# Antibody mutations at the surface of a bacterial TIR domain protein

The target is a TIR domain-containing protein from Alphaproteobacteria. Its site combines a largely hydrophobic helical face with adjoining loops.

Target sequence: MGAHVFLSYASADRALADEITRSLGEAGLTVTRPDTIAAPTDGPSLDALKTALTNADVMIAIVPPTGTPGSNNVSFEVGAADALDKPVVAVTNDVSDAIDFGRFQPVSAKDLPDLVRHVRALLKGQ

Starting antibody Fv: VH: QVQLVQSEAEVKKPGSSVKVSCKASGGTDSLYIISWVRQAPGQGLEWMGGILPLFDKANYAQKFQGRVTITADKSTSTAYMELSSLRSEDTAVYYCAREDHVPPYSRLWRIPYWGQGTLVTVSS VL: DIQMTQSPSSLSASVGDRVTITCRASQSIRKYLNWYQQKPGKAPKLLIYAASSLQSGVPSRFSGSGSGTDFTLTISSLQPEDFATYYCQQSYNYPLTFGQGTKVEIK

Backbone model:
């Protein structure tokens, strides 16, 4: 029933990622995250990541500060989603400083109901 | 030090097909797209389509949909563009080009690497 | 499709002149615009990406500006090696589209 959301985040943003996952789950959306597709020993395989990104209907990316550990992984995942023509929503603590993701305005980390509304609107336009 | 080397020039008859190869060396661990851009004599640049080899996902300009097929062979680091039902107006130099994603989290793509071009001449 | 219109189609200028080329998009492409230089018989060469960012190895006399629909490439002091055709290209949406080109002739 639920659409697939890929949630991209750096380890420093795990608490926010957990909250977003709960909010999306309450809205009936299936959330896939790097840590839910990882093997215990090696992190996610490239094949598992490719499958998750290909199957995603939308990506949510939590924007880390430049140079943060794990930010290169988020950049790779956003680039892949964009190249696959998947909608990307940027979540940030300060909307005025958010990285430009093109088709969508950044969404505030302080307003998760608004994030859920944006995601649902994107899925309907699919 | 990414390099793109294309197959040699070809002369083709109308109605036939051409398949141009593009072999990449260097920089294969990063996220990239191989795009195909053509240029008719004395004319501008026209994007035909591209492929994201990591995901085997090709996109085409609608003008070429149905006549062009873009593929990649990761084991040989080679992309291919095949154009069918050739007409004289398909006479052009065909470039392969590598698009790189520009970090951080943005929709910035640029095309810093281009092949040398392959002239395809369609004449009766 | 996003149409990219360059102006002028051609120009003649002397070494040392300041040269300005404009590019207009048929809809907002924000900052997702690249500039290329192409010399006869050669592949295009990336000069500017993201409207204003200078590609590594490109001389600082080249600069770019603009956002939204109106963009400018400037050569602050034209050199003999700058004889070429210049193209803008939007990277905002597929299909990727180029301007029709601006031919810069020396003298």
């Amino acid at each position: 029933m639920g659409a697939h959301v890929f949630l991209s985040y750096a380890s420093a943003d795990r608490a926010l990622a957990d909250e977003i996952t709960r909010s999306l789950g309450e809205a009936g959306l299936t959330v896939t995250r790097p840590d839910t597709i990882a093997a215990p020993t090696d992190g996610p395989s490239l094949d598992a990541l490719k499958t998750a990104l290909t199957n995603a209907d939308v990506m949510i990316a939590i924007v880390p500060p430049t140079g943060t550990p794990g930010s290169n992984n988020v950049s790779f995942e956003v680039g892949a989603a964009d190249a696959l023509d998947k909608p990307v929503v940027a979540v940030t603590n300060d909307v005025s400083d958010a990285i430009d993701f093109g088709r969508f305005q950044p969404v505030s980390a302080k307003d998760l109901p608004d994030l859920v509304r944006h995601v649902r609107a994107l899925l309907k336009g699919q | 030090q990414v390099q793109l080397v294309q197959s040699e020039a070809e002369v083709k008859k109308p109605g036939s097909s051409v398949k141009v190869s593009c072999k990449a060396s260097g920089g294969t661990d990063s996220l990239y797209i191989i795009s195909w851009v053509r240029q008719a004599p004395g004319q501008g640049l026209e994007w035909m389509g591209g492929i994201l080899p990591l995901f085997d996902k090709a996109n085409y300009a609608q003008k070429f949909q149905g006549r062009v097929t873009i593929t990649a062979d990761k084991s040989t680091s080679t992309a291919y563009m095949e154009l069918s039902s050739l007409r004289s107006e398909d006479t052009a130099v065909y470039y392969c080009a590598r698009e790189d994603h520009v970090p951080p989290y943005s929709r910035l793509w640029r095309i810093p690497y281009w092949g040398q071009g392959t002239l395809v001449t369609v004449s009766s | 499709d996003i149409q990219m219109t360059q102006s002028p189609s051609s120009l003649s200028a002397s070494v040392g002149d300041r040269v300005t080329i404009t590019c207009r998009a048929s809809q907002s492409i924000r900052k997702y615009l690249n500039w290329y230089q192409q010399k006869p018989g050669k592949a295009p060469k990336l000069l500017i990406y993201a409207a204003s960012s200078l590609q590594s190895g490109v001389p600082s006399r080249f600069s770019g500006s603009g956002s939204g629909t109106d963009f400018t490439l400037t050569i602050s002091s034209l050199q003999p090696e700058d004889f070429a055709t210049y193209y803008c290209q939007q990277s905002y949406n597929y299909p990727l589209t180029f301007g029709q080109g601006t031919k810069v002739e020396i003298k």

All structures and binding effects here come from building interfaces by computer and evaluating them, not from measurement. Numbering is sequential along each chain. Antibody residues carry VH or VL, and unprefixed residues belong to the target.

## CDR-H3 and the surrounding loops

The first design combines VH His101Asp, VH Tyr105Phe and VL Tyr32Asp. The histidine touches Gly79. VH Tyr105 lies against Pro64, Val74, Ser75, Ile99 and Phe101 and hydrogen-bonds to the Ser71 backbone, while VL Tyr32 hydrogen-bonds to Asp100. By the model, this design is less likely to bind than the start, and its placement is uncertain. New carboxylates near Asp82 and Asp100 may be repelled.

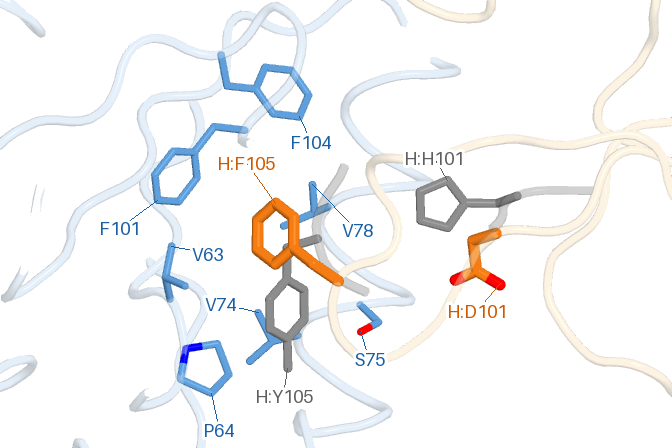
VH Tyr105Phe and VH His101Asp near Val74, Ser75 and Phe101, with old side chains gray, new ones orange and target residues blue. Here and below, any dashes link polar atoms that lie close in one sampled model; the text counts only contacts that most of the models share.

VH Tyr105Phe next accompanies VH Phe55Trp and VH Asn59Gly. VH Phe55 sits among Lys50, Leu53, Ala80 and Leu84, whereas VH Asn59 only grazes Ala83. Predicted binding is much weaker, with no reliable arrangement. Tryptophan may be too bulky between the helices, although its effect is not isolated.

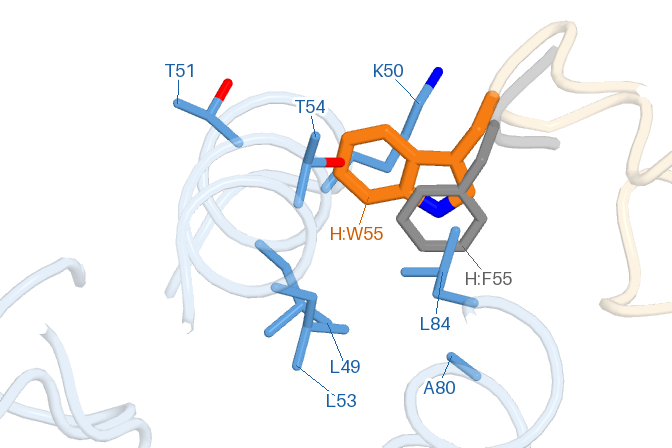
VH Phe55Trp overlaid on the earlier pose, near Lys50, Leu53, Ala80 and Leu84.

VH Arg110Tyr changes a CDR-H3 residue with no lasting target contact. The modelled interface deteriorates and the antibody's position becomes uncertain. Direct contacts do not explain this.

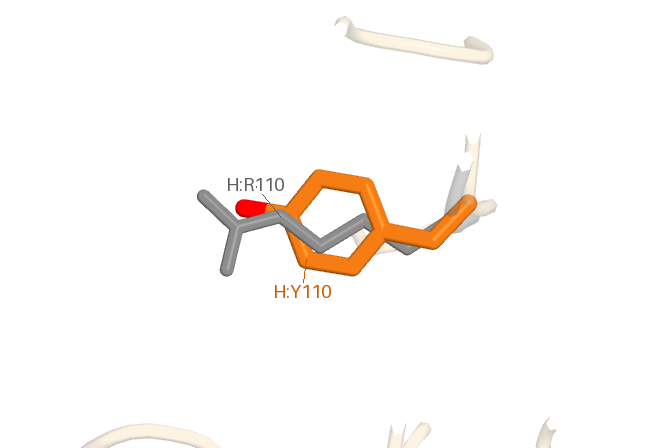
VH Arg110Tyr overlaid on the earlier pose, with no target residue nearby.

VH Lys57Phe replaces a side chain resting on Leu84, and VH Tyr105Trp enlarges the ring beside Val74 and Phe101. The pair is much less likely to bind, by the model, so the start remains the current lead. No dependable complex emerges. Crowding by tryptophan or loss of the lysine's charge could contribute.

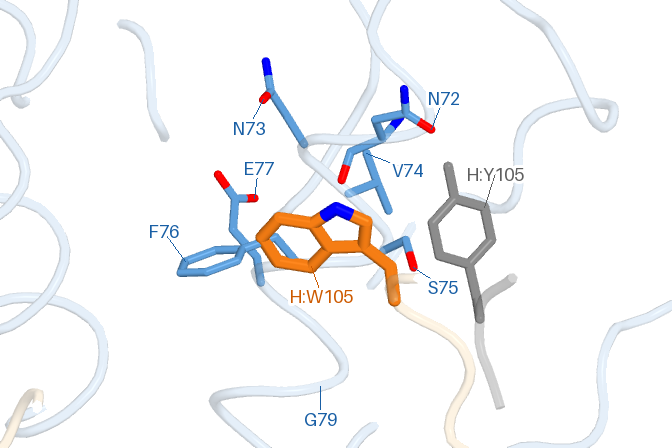
VH Tyr105Trp overlaid on the earlier pose, near Val74, Ser75 and Phe76.

## The helix around Gly79

VH Leu31Val, VH Pro103Gly and VH Leu108Ile come together. VH Leu31 covers Phe76, Gly79 and Ala80, the proline brushes Ser75, and VH Leu108 has no persistent partner. The modelled interface improves, and all three mutations enter the current lead.

Valine retains the leucine's partners, and the other two positions remain peripheral. Nearby, VH His101 gains contact with Val78 and VH Pro104 with Ser75. A shorter side chain or a more flexible loop may let CDR-H3 settle against the helix, but no single mutation can be credited.

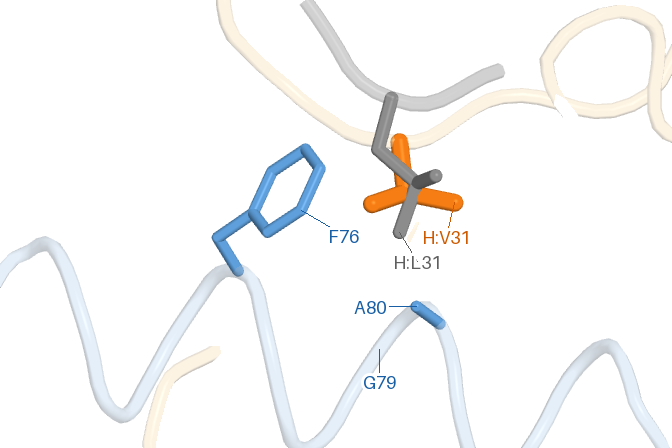
VH Leu31Val beside Phe76, Gly79 and Ala80.

## The loop around Asp100

VH Ser106Asn enlarges a residue in light contact with Val78, Asp100 and Phe101. This design is predicted to bind much more weakly than the current lead and cannot be placed reliably. The loop, as arranged here, may not accommodate the amide.

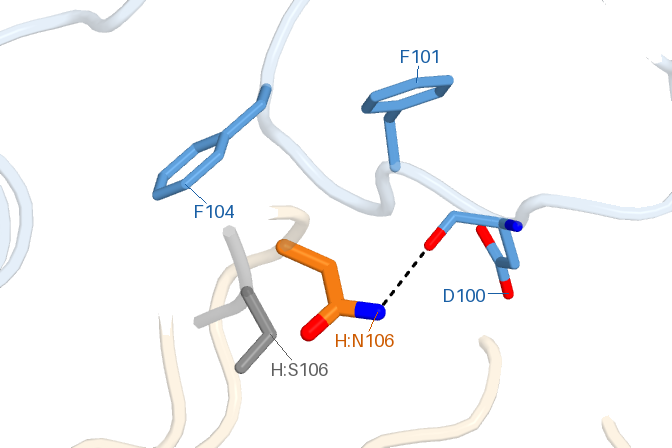
VH Ser106Asn beside Asp100, Phe101 and Phe104.

The next design pairs VH Ser106Asn with VH Tyr105Pro, removing a ring that now touches Val63, Pro64, Gly70, Val74 and Phe101. The modelled interface deteriorates sharply, leaving no trustworthy geometry. Proline restricts the backbone, and the pair may fit poorly with the rest of this loop.

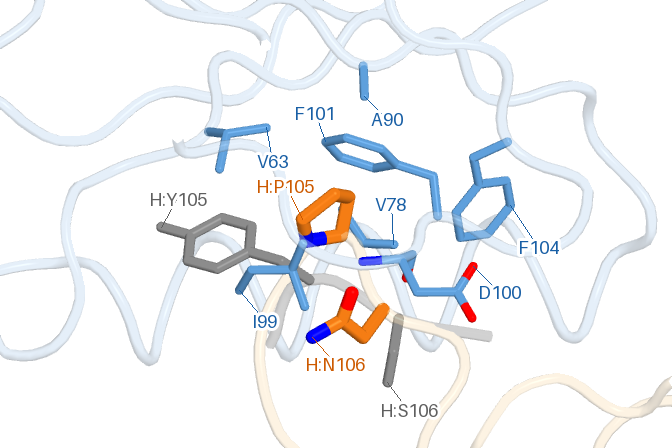
VH Tyr105Pro and VH Ser106Asn near Val63, Ile99, Asp100 and Phe101.

VH Arg107Ser removes an arginine that forms a salt bridge with Asp82, touches Phe101, shares a backbone hydrogen bond with Asp100 and lies close to Arg103. The design is predicted to bind more tightly and becomes the current lead.

Serine hydrogen-bonds to Asp82 and Arg103 and rests against Phe104. VL Tyr92 gains a backbone hydrogen bond to Arg103, while VL Tyr32 loses a bond to Asp100. A small neutral hydroxyl probably suits this spot because it can engage the acid without repelling the neighboring arginine.

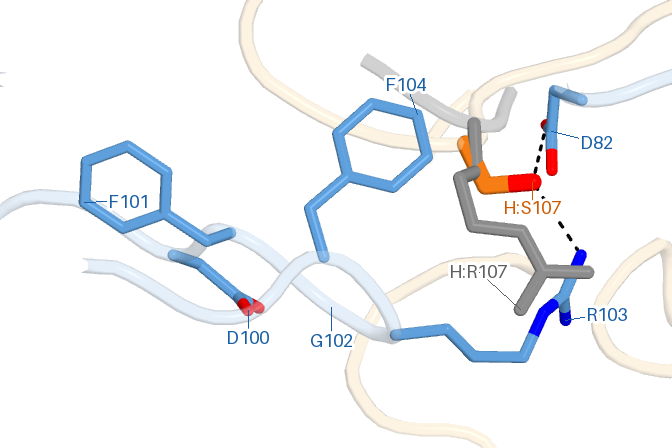
VH Arg107Ser among Asp82, Arg103 and Phe104.

## The rim and the helical face

VH Asp29Leu changes a residue that skims Phe76, and VL Asn93Gln lengthens one that hydrogen-bonds to Arg103. The model makes binding far less likely and finds no convincing orientation. The longer amide may miss its partner, or leucine may be left exposed to solvent.

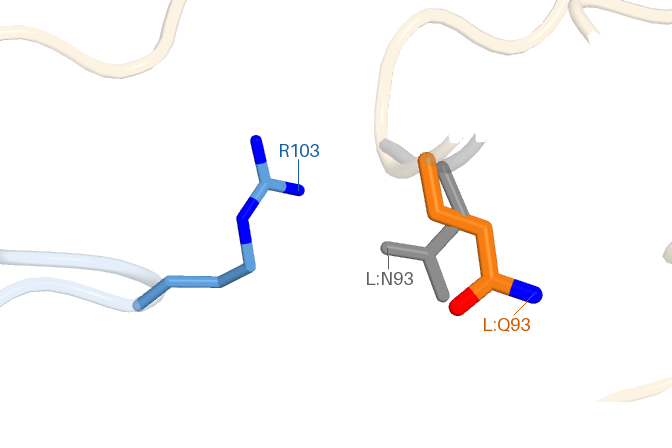
VL Asn93Gln overlaid on the earlier pose, beside Arg103.

VH Asp29Ser alters the same rim position, together with VH His101Tyr, where histidine lies over Val78 and Gly79. Predicted binding weakens greatly. The serine makes no stable contact, tyrosine keeps only Gly79, and VH Ser107 loses its bond to Arg103. The larger ring may sit poorly on the helix, though both designs lacking VH Asp29 fare badly.

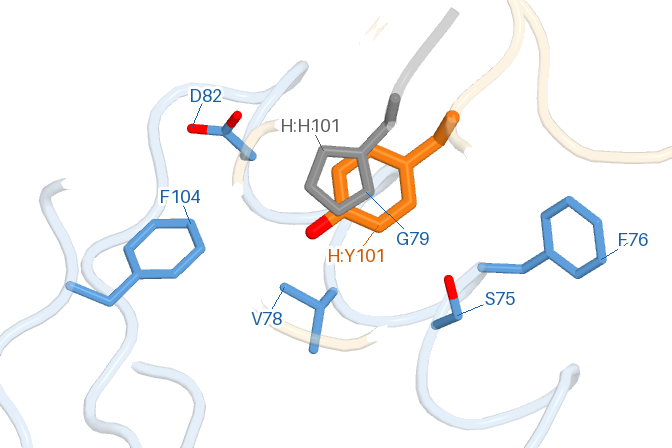
VH His101Tyr near Val78, Gly79 and Asp82.

VH His101Glu replaces that histidine alongside VH Leu52Met, at a leucine touching Ala83 and Leu84. The modelled interface deteriorates severely, and its contacts cannot be assigned. Glutamate, like aspartate earlier, may be repelled by Asp82, and flexible methionine may fit less snugly than leucine.

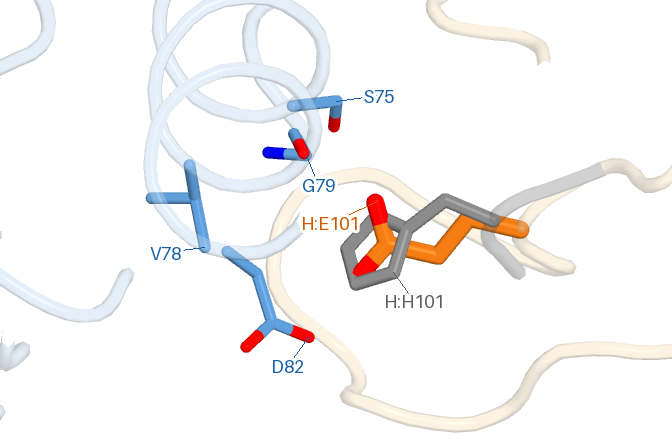
VH His101Glu overlaid on the earlier pose, near Val78, Gly79 and Asp82.

## The CDR-H3 tip

VH Tyr105Pro and VH Ser106Asn return, now on the lead containing VH Ser107. Here the tyrosine touches Val63 and Pro64, and VH Ser106 touches Phe101. By the model, this design is more likely to bind, and it becomes the current lead.

Proline nestles against Val63, Ile99 and Phe101, while asparagine hydrogen-bonds to the Asp100 backbone. VH His101 and VH Gly103 gain hydrogen bonds with Ser75, and VH Pro104 reaches Val74. VH Ser107 gives up its bond to Arg103, and VL Lys31 loosens from Asp100.

Only VH Arg107Ser separates this design from the earlier one with the same pair, so their effect depends on that neighbor. Removing the arginine plausibly frees the loop to adopt a shape that suits proline and asparagine.

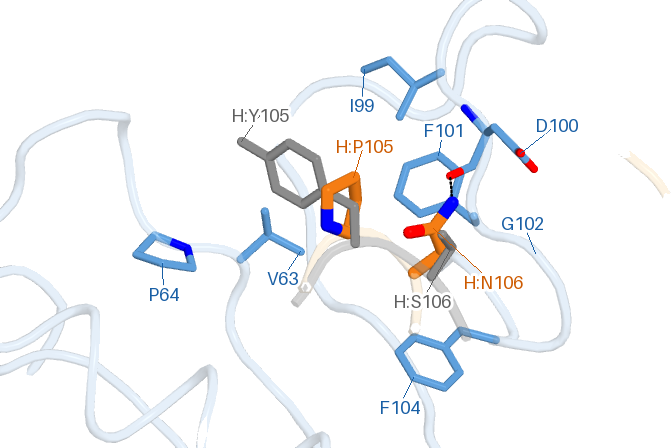
VH Tyr105Pro and VH Ser106Asn beside Val63, Ile99, Asp100 and Phe101.

## CDR-H2 and the surface around Ala83

VH Leu52Val, VH Leu54Ile and VH Ser107Gly are combined. VH Leu52 covers Ala83 and Leu84, VH Leu54 meets Leu46, Lys50 and Phe76, and the serine hydrogen-bonds to Asp82. The design is predicted to bind more weakly.

Valine retains only Ala83, isoleucine makes just a backbone hydrogen bond to Lys50, and VH Phe55 loses Leu53. Glycine drops the Asp82 bond, although VH His101 acquires one and VH Pro104 meets Val78. The beta-branched side chains may cover the helices less well than leucine, and the missing hydroxyl may also matter.

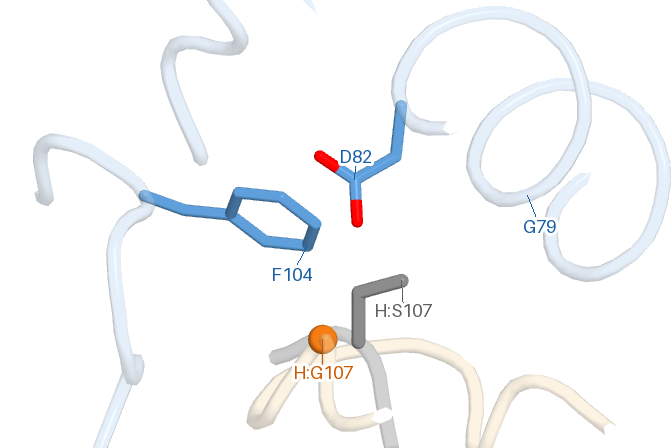
VH Ser107Gly near Gly79, Asp82 and Phe104.

VH Leu52Val, again at the Ala83 and Leu84 contact, is paired with VL Lys31Ser, where lysine only brushes Asp100. Binding is much less likely, by the model. Neither new residue holds a contact, and VH Leu54 loses Phe76. Valine misses Leu84 in both designs, suggesting that it is too short, though it is never tested alone.

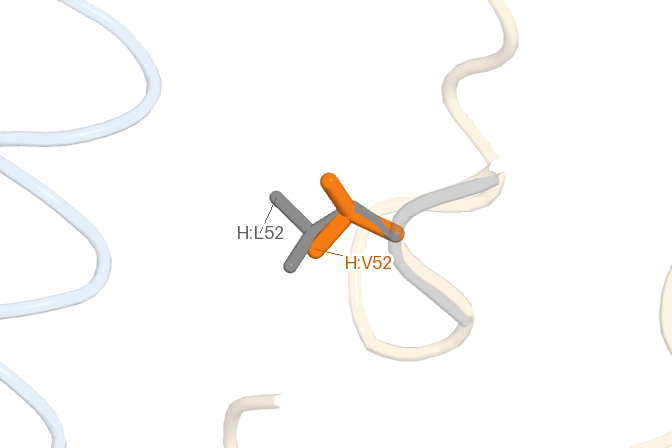
VH Leu52Val, with the old binder overlaid on the new pose and no target residue nearby.

## The complete interface

The best design carries VH Leu31Val, VH Pro103Gly, VH Tyr105Pro, VH Ser106Asn, VH Arg107Ser and VH Leu108Ile, with VL unchanged. It is predicted to bind much more tightly than the start, and confidence in its modelled interface is moderate.

Final sequence: VH: QVQLVQSEAEVKKPGSSVKVSCKASGGTDSVYIISWVRQAPGQGLEWMGGILPLFDKANYAQKFQGRVTITADKSTSTAYMELSSLRSEDTAVYYCAREDHVGPPNSIWRIPYWGQGTLVTVSS VL: DIQMTQSPSSLSASVGDRVTITCRASQSIRKYLNWYQQKPGKAPKLLIYAASSLQSGVPSRFSGSGSGTDFTLTISSLQPEDFATYYCQQSYNYPLTFGQGTKVEIK

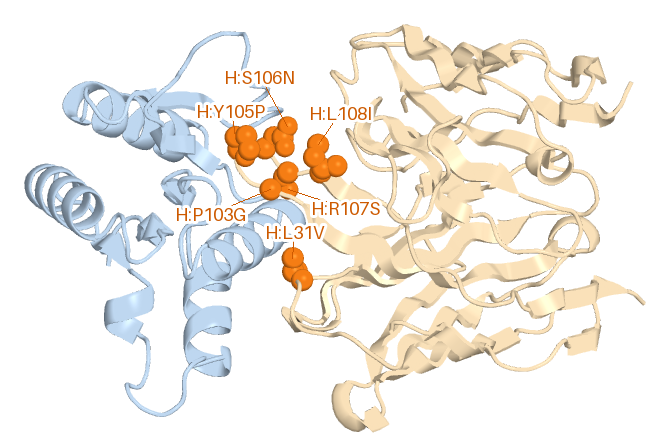
The final complex, with the target pale blue, the antibody pale orange and mutated side chains as orange spheres.

The predictions favor hydrophobic coverage of the helices, using valine at VH 31, leucines at VH 52 and VH 54, and phenylalanine at VH 55. VH His101 and VH Trp109 combine ring contacts with hydrogen bonds, while VH Lys57 pairs with Asp85. VL Arg30, VL Tyr32 and VL Tyr92 hold the loop at Gly102 and Arg103.

The clearest preference is for a small, neutral hydrogen-bonding residue at VH 107, between Asp82 and Arg103. With serine there, the model favors proline at VH 105 against the hydrophobic patch together with asparagine at VH 106 against the target backbone. It disfavors that pair beside VH Arg107. Less certainly, because the mutations come in combination, the predictions favor avoiding acids or tyrosine at VH 101, tryptophan at VH 55 or VH 105, replacement of VH Asp29, and shortening of VH Leu52.